The starting design is a 71-residue minibinder modelled against a diphosphoinositol-polyphosphate diphosphatase from Parabasalia. Two binder helices lie across a long loop near the start of the target chain and the surface beside it.

Target sequence: MTSYFSQANPEELLVPPVNFSLVAKGIYRGSYPNQRNFSFLRHLGLKTILFLCPEDYSQSNQEFLDANNIKLIRVPMEGNKEPFKIIPTELMNEAMCHLADRRSHPIYIHCNKGKHRTGSVVGCLRKIQQWTLTSIFEEYRRFTGTKARQIDEQFIELYNPPVQKLPHEYLPECLAHLK

Starting design: SELSREELNKILDEMLQTLEDRLQTLFDAINAIEESGDAGSEEGKRIMKILSAMIYILFAIWHFLDGLRQQ

Modelled complex:
Amino acid sequence: MTSYFSQANPEELLVPPVNFSLVAKGIYRGSYPNQRNFSFLRHLGLKTILFLCPEDYSQSNQEFLDANNIKLIRVPMEGNKEPFKIIPTELMNEAMCHLADRRSHPIYIHCNKGKHRTGSVVGCLRKIQQWTLTSIFEEYRRFTGTKARQIDEQFIELYNPPVQKLPHEYLPECLAHLK
Amino acid sequence: SELSREELNKILDEMLQTLEDRLQTLFDAINAIEESGDAGSEEGKRIMKILSAMIYILFAIWHFLDGLRQQ
Repeated sequence: MTSYFSQANPEELLVPPVNFSLVAKGIYRGSYPNQRNFSFLRHLGLKTILFLCPEDYSQSNQEFLDANNIKLIRVPMEGNKEPFKIIPTELMNEAMCHLADRRSHPIYIHCNKGKHRTGSVVGCLRKIQQWTLTSIFEEYRRFTGTKARQIDEQFIELYNPPVQKLPHEYLPECLAHLK
Repeated sequence: SELSREELNKILDEMLQTLEDRLQTLFDAINAIEESGDAGSEEGKRIMKILSAMIYILFAIWHFLDGLRQQ
């Protein structure tokens, strides 16, 4: 077990990305990191970034990942947009399979602002965890605020998790009920 | 008599939830200071150092308790 304190610098400021939160053991969420966040992210001991944007990852952020042996997994989503764009179920299933695999943990889920796409992914994970819709939507709205979108909540409500396709040998504790 | 694994896990889950709530408060406080523009003032810098130190400590405790939960 790596000692968290062995790498501590008390003069170093720890600034989390905007909208950063703990999702579950080994799973974090937030906005697109910048250089002010790198010290904070380094202390999380991340193994994986789950990047949800269709664009290429920024060069400075990719250099940070390489220097810290953090793997980039891309699941590019354009988001839910009325009337004609819904996140493909197959992409959400892919994201669930990565989040349900403790071999990728600790994992940081992010999009641009850590709100809509990230909130949709976390909401779908909560579906697998069998949270009530009330609790799921309360969490989604906590991060989206006044920019909450009904199409995201509808997507989460109608999402059928791919329980049979999850990596059951490597499920994280937050999904232990599936064993 | 010894504490059952189930009873221990309930206690640990409760402690972990409390720590997570405290950590979230600290994350939100740091972000509020950054958004307000006060992070550059002498008082803002002092507060940021205090919040960062608290995050270091709470994360260390969280990781320790989580490790016990995994046993």

On the first helix, Phe27 rests against the target's Pro16, Phe20 and Phe40, while Gln24 hydrogen-bonds to its Phe20 backbone and Ser21. On the second, Ser52, Ile55 and Tyr56 meet target Leu14. Binder Glu34, Lys49 and Asp66 form salt bridges with target Arg36, Glu11 and Lys25, respectively.

All structures and changes in binding are computed, and none has been checked by experiment. Each round alters the best design so far and is compared with it.

## Round 1

The variant with glutamate 34 to isoleucine and isoleucine 57 to valine shows essentially no change in predicted affinity. Position 34, on the first helix, trades its salt bridge with target Arg36 for a glancing touch on Val15 and Val18, so the bridge appears dispensable here. Position 57 has no lasting target contact either way. The starting design is retained.

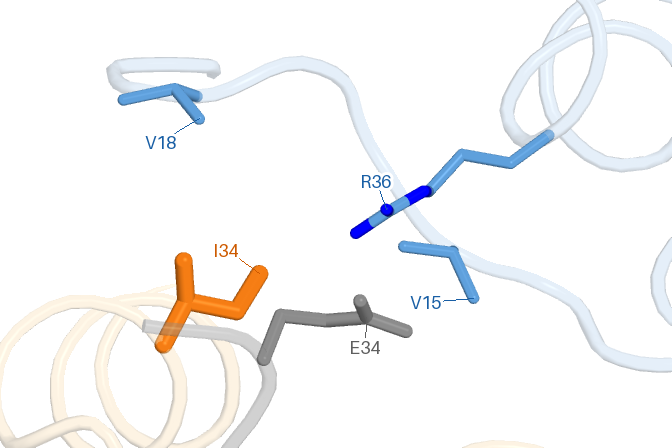
Glutamate 34 to isoleucine near target Val15, Val18 and Arg36, with the old side chain gray, the new one orange and target residues blue. Dashes in these pictures mark polar contacts in a single prediction; some don't hold up in repeat predictions, and the text doesn't count them.

## Round 2

With phenylalanine 27 to tryptophan and asparagine 31 to methionine, the modelled interface becomes stronger. The larger ring keeps its contacts with target Pro16, Phe20 and Phe40 and also reaches Tyr28. Binder Asn31 only grazes the target loop, whereas methionine settles against its Pro16, Asn19 and Phe20. Either replacement could help by burying more nonpolar surface, and both are carried forward.

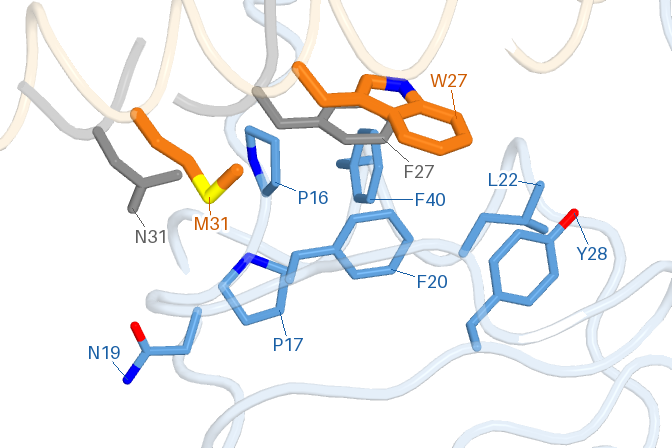
Phenylalanine 27 to tryptophan and asparagine 31 to methionine among target residues including Pro16, Asn19, Phe20 and Tyr28.

## Round 3

Replacing tryptophan 27 with phenylalanine and methionine 31 with aspartate reduces predicted affinity. The smaller ring touches target Leu22 instead of Tyr28. Aspartate hydrogen-bonds to the target's Asn19 backbone but gives up methionine's packing, probably a poor exchange beside nonpolar residues. Neither replacement is kept.

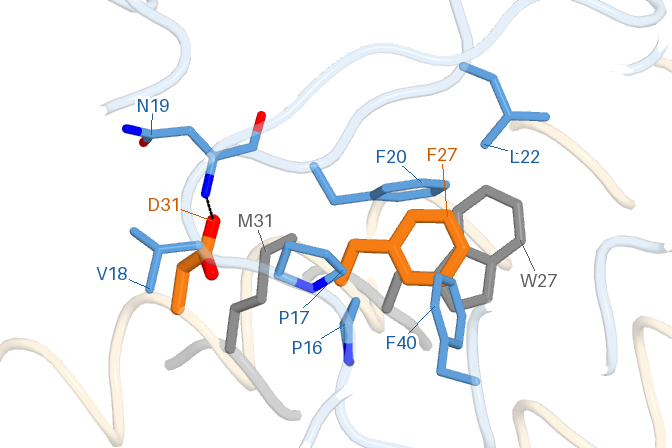
Tryptophan 27 to phenylalanine and methionine 31 to aspartate near target Pro16, Asn19, Phe20 and Leu22.

## Round 4

This round tries methionine 31 to leucine and serine 52 to glycine; binding drops sharply, according to the model. The variant cannot be placed reliably, so its contacts are unknown. Glycine removes a side chain that lies against target Leu13 and Leu14, at a position that hydrogen-bonds to the Leu14 backbone. Branched leucine may also fit the loop less well than flexible methionine. Both are dropped.

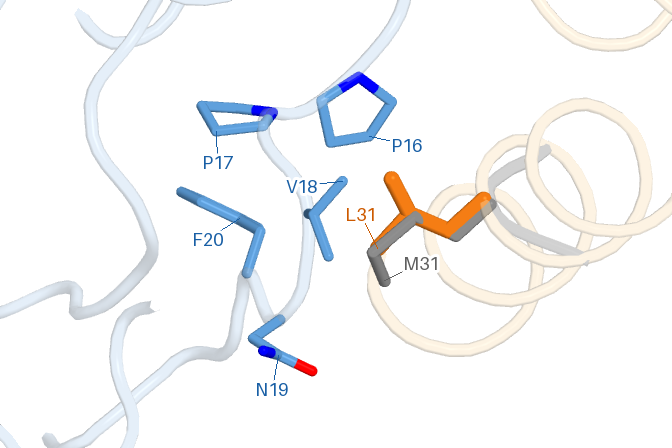
Methionine 31 to leucine beside target Pro16 through Phe20, with the variant laid onto the earlier pose.

## Round 5

The variant with leucine 16 to alanine, phenylalanine 64 to glutamine and arginine 69 to asparagine shows a predicted loss in affinity. Position 16 loses a faint touch on target Lys25, while position 64 still meets target Met1. Asn69, shorter and uncharged, forfeits the salt bridge with target Glu173, a plausible contributor to the loss. The best design so far stands.

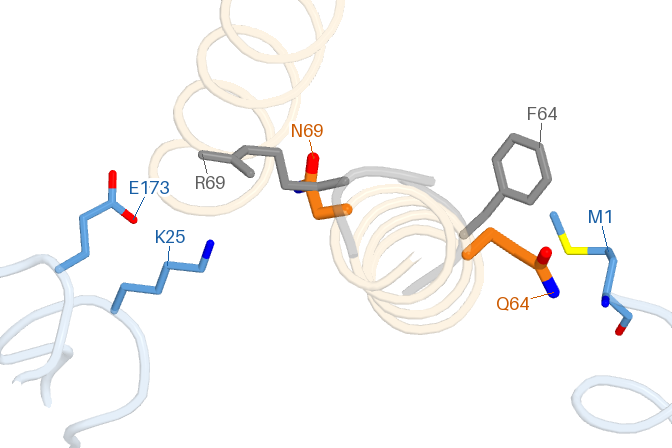
Phenylalanine 64 to glutamine and arginine 69 to asparagine with target Met1, Lys25 and Glu173.

## Round 6

With glutamate 20 to arginine and lysine 49 to glutamate, the interface is expected to become much weaker. No dependable pose emerges. The original side chains lie against target Leu22 and Leu13, respectively. Both replacements reverse a charge, and Glu49 might be repelled by the target's nearby Glu11 and Glu12. The pair is discarded.

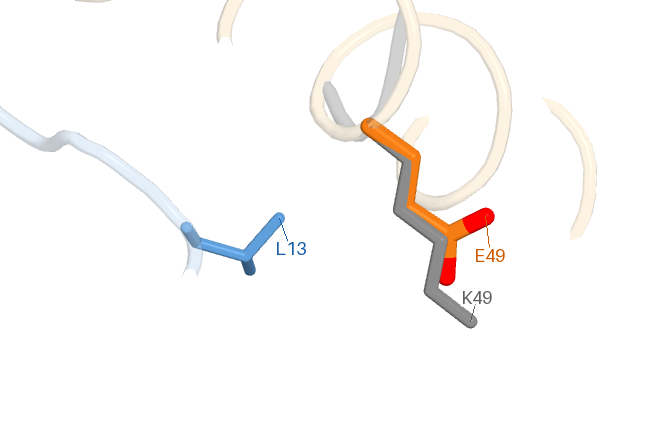
Lysine 49 to glutamate beside target Leu13, with the variant laid onto the earlier pose.

## Round 7

Replacing lysine 49 with asparagine and serine 52 with glycine greatly reduces predicted affinity. The model again finds no convincing placement. Both replacements shorten side chains that cover target Leu13, and glycine also tends to destabilize helices. As in round 4, its effect cannot be separated from its partner's. Lys49 and Ser52 stay.

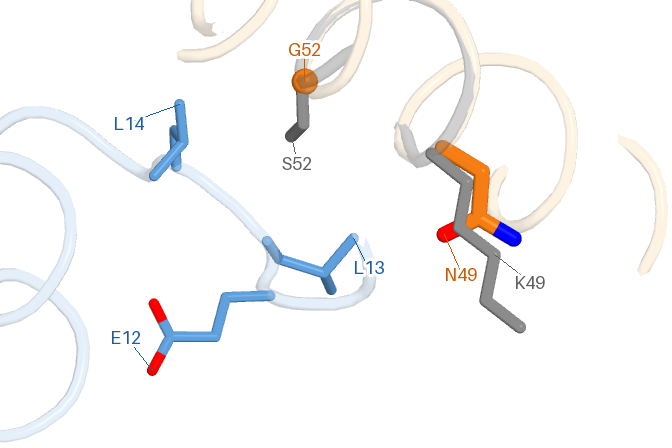
Serine 52 to glycine and lysine 49 to asparagine near target Glu12, Leu13 and Leu14, overlaid on the earlier pose.

## Round 8

This round tries tyrosine 56 to arginine and tryptophan 62 to tyrosine; modelled binding rises markedly. Arg56, on the second helix, loses tyrosine's contact with target Ala8, keeps Leu14 and His43, and hydrogen-bonds to the Glu12 backbone. Its long stem and charged tip seem suited to this partly nonpolar, partly acidic loop. Tyr62 just brushes target Lys25, where tryptophan has no stable contact. Arginine is the likelier contributor, and both replacements are adopted.

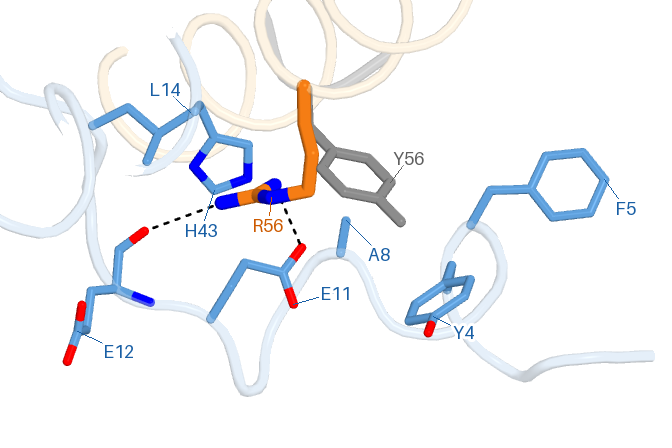
Tyrosine 56 to arginine among target residues including Ala8, Glu12, Leu14 and His43.

## Round 9

The variant with glutamate 20 to valine and tyrosine 62 to aspartate shows a large loss in computed affinity. The shorter Val20 no longer reaches target Leu22, and Asp62 loses the light touch on target Lys25. These small contact changes do not readily explain so large a drop. Neither replacement is retained.

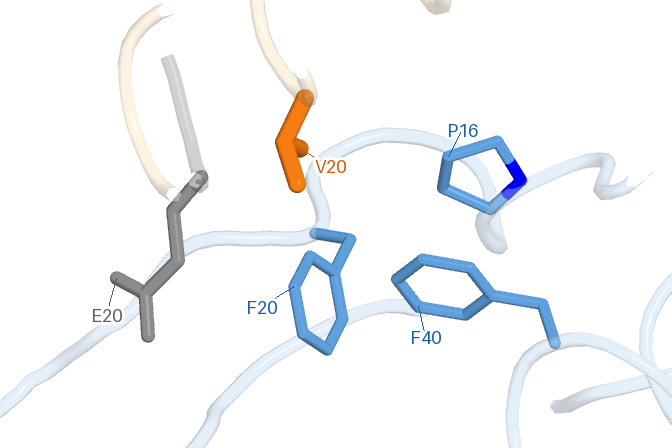
Glutamate 20 to valine with target Pro16, Phe20 and Phe40, the old binder laid onto the new pose.

## Round 10

With tryptophan 27 to leucine, arginine 56 to histidine and aspartate 66 to glutamate, the predicted interface becomes far weaker. Leu27 keeps target Pro16, Phe20 and Phe40 but loses Tyr28. His56 hydrogen-bonds to the target's Glu12 backbone and His43, and Glu66 preserves the bridge to target Lys25. Since most contacts survive, reduced bulk at 27 or lost positive charge at 56 may be responsible. The variant is set aside.

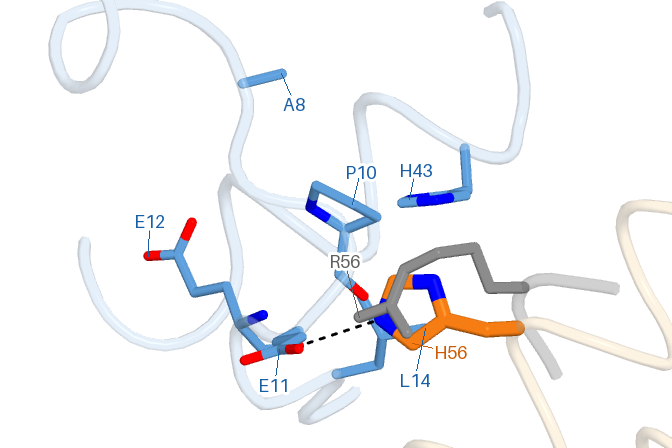
Arginine 56 to histidine near target Pro10, Glu12, Leu14 and His43.

## Round 11

Replacing aspartate 13 with glutamate, isoleucine 55 with valine and arginine 69 with lysine enhances predicted affinity. Asp13 sits near the like-charged target Glu173, whereas Glu13 has no persistent target contact. Val55 keeps target Leu14 and adds His43. Lys69 turns arginine's now marginal contact with target Glu173 into a salt bridge, despite approaching target Lys25. Better charge pairing or a closer fit may explain the gain, which comes even as Trp27 loses target Tyr28. All three are carried forward.

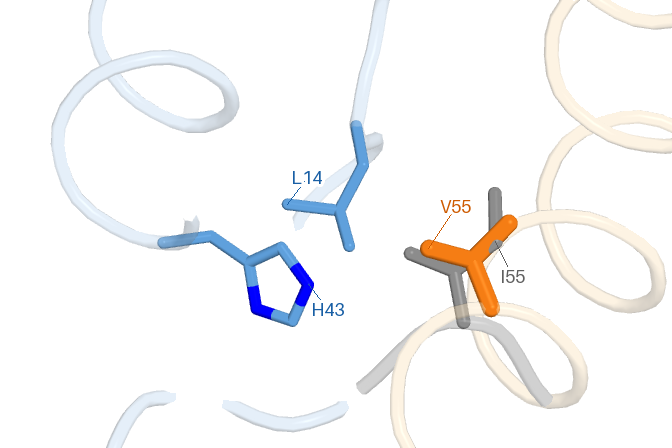
Isoleucine 55 to valine beside target Leu14 and His43.

## Round 12

This round tries methionine 31 to asparagine and tyrosine 62 to lysine; predicted binding falls steeply. Methionine nestles against target Pro16, Val18, Asn19 and Phe20, while the shorter, polar asparagine only skims them, probably leaving the loop poorly covered. Lys62 has no lasting contact and puts positive charge where tyrosine brushes target Lys25. Both are rejected.

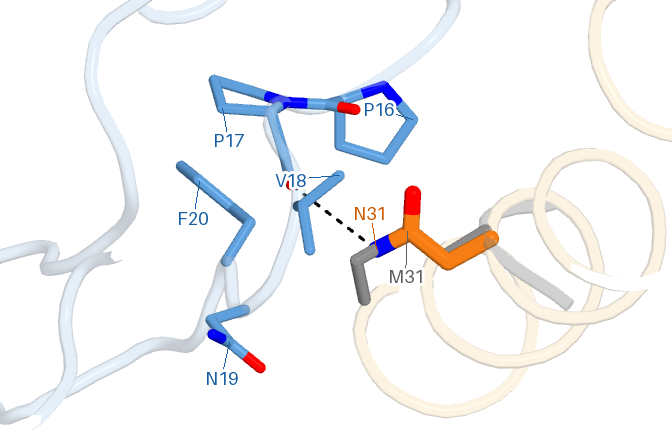
Methionine 31 to asparagine along target Pro16 through Phe20.

## Round 13

The variant with isoleucine 30 to leucine and glutamate 35 to proline shows a large predicted loss in affinity. The binder shifts: position 30 leaves target Val15 and Pro16, position 35 leaves target Val18, and Gln24 loses its hydrogen bonds to target Phe20 and Ser21. Proline may distort the first helix, although leucine's different shape could also matter. The best design so far is unchanged.

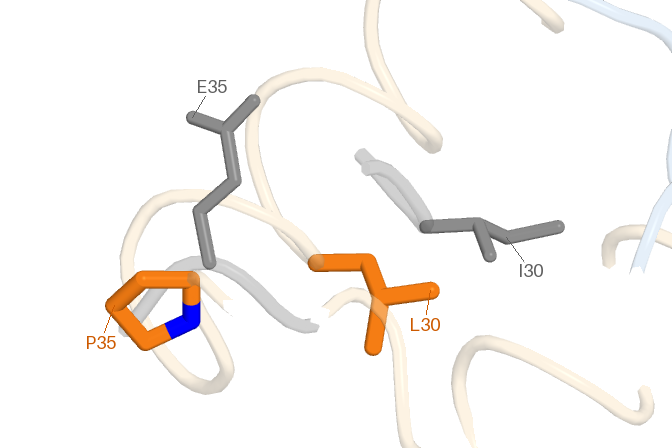
Isoleucine 30 to leucine and glutamate 35 to proline, with the old binder laid onto the new pose and no target residue close enough to draw.

## Round 14

With tryptophan 27 to phenylalanine and valine 55 to isoleucine, the modelled interface becomes weaker. Phenylalanine meets the same target residues as tryptophan, Pro16, Phe20 and Phe40, but may fill the space less completely. Ile55 retains target Leu14 and loses His43. Neither reversion is kept.

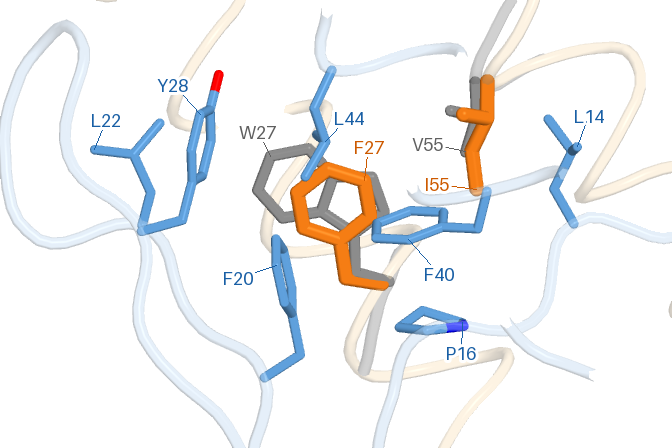
Tryptophan 27 to phenylalanine and valine 55 to isoleucine among target residues including Leu14, Pro16, Phe20 and Phe40.

## Round 15

Replacing methionine 31 with isoleucine, valine 55 with tyrosine and alanine 60 with leucine sharply reduces predicted affinity. No trustworthy pose results. Tyrosine may crowd target Leu14 and His43, and branched isoleucine may not follow the target loop as methionine does. Ala60 has no regular target contact to lose. None of these replacements is kept.

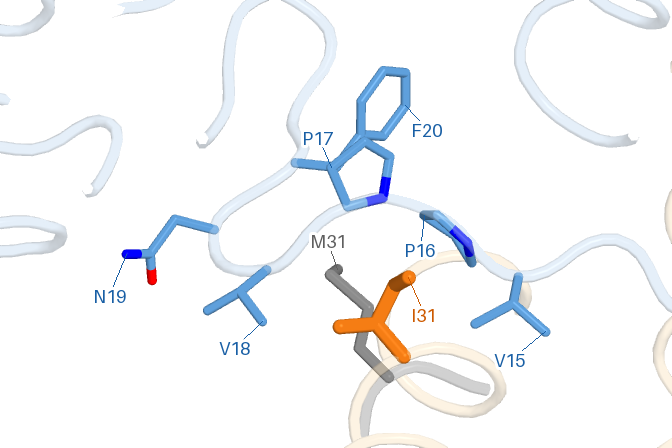
Methionine 31 to isoleucine beside target Val15 through Phe20, overlaid on the earlier pose.

## Final design and target preferences

The best design overall comes from round 11. It has a confidently modelled interface and is predicted to bind far better than the start, from which it differs by Glu13, Trp27, Met31, Val55, Arg56, Tyr62 and Lys69.

Final design: SELSREELNKILEEMLQTLEDRLQTLWDAIMAIEESGDAGSEEGKRIMKILSAMVRILFAIYHFLDGLKQQ

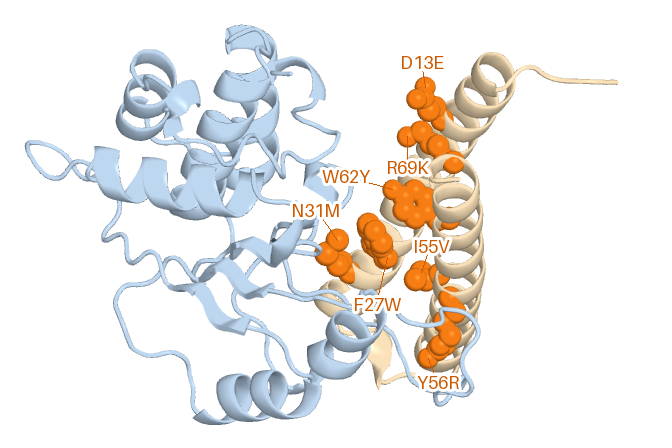
The final complex, with the target pale blue, the binder pale orange and side chains that differ from the start as orange spheres.

Because replacements come in groups, individual preferences remain inferences. On the first helix, the predictions favor a large aromatic at 27 against target Pro16, Phe20 and Phe40, with Ile30 and a flexible, nonpolar Met31 covering the loop. Gln24 supplies hydrogen bonds around target Ser21, and Glu20 reaches target Leu22.

On the second helix, they favor Lys49 and Ser52 over target Leu13, a compact valine at 55 beside target Leu14 and His43, and arginine at 56 to bond with the backbone of target Asn9, Pro10 and Glu12. Binder Asp66 and Lys69 complement the target's Lys25 and Glu173. The predictions argue against smaller residues at 27, polar or branched ones at 31, glycine at 52, bulk at 55, charge reversal at 20 or 49, charged residues at 62 and proline at 35.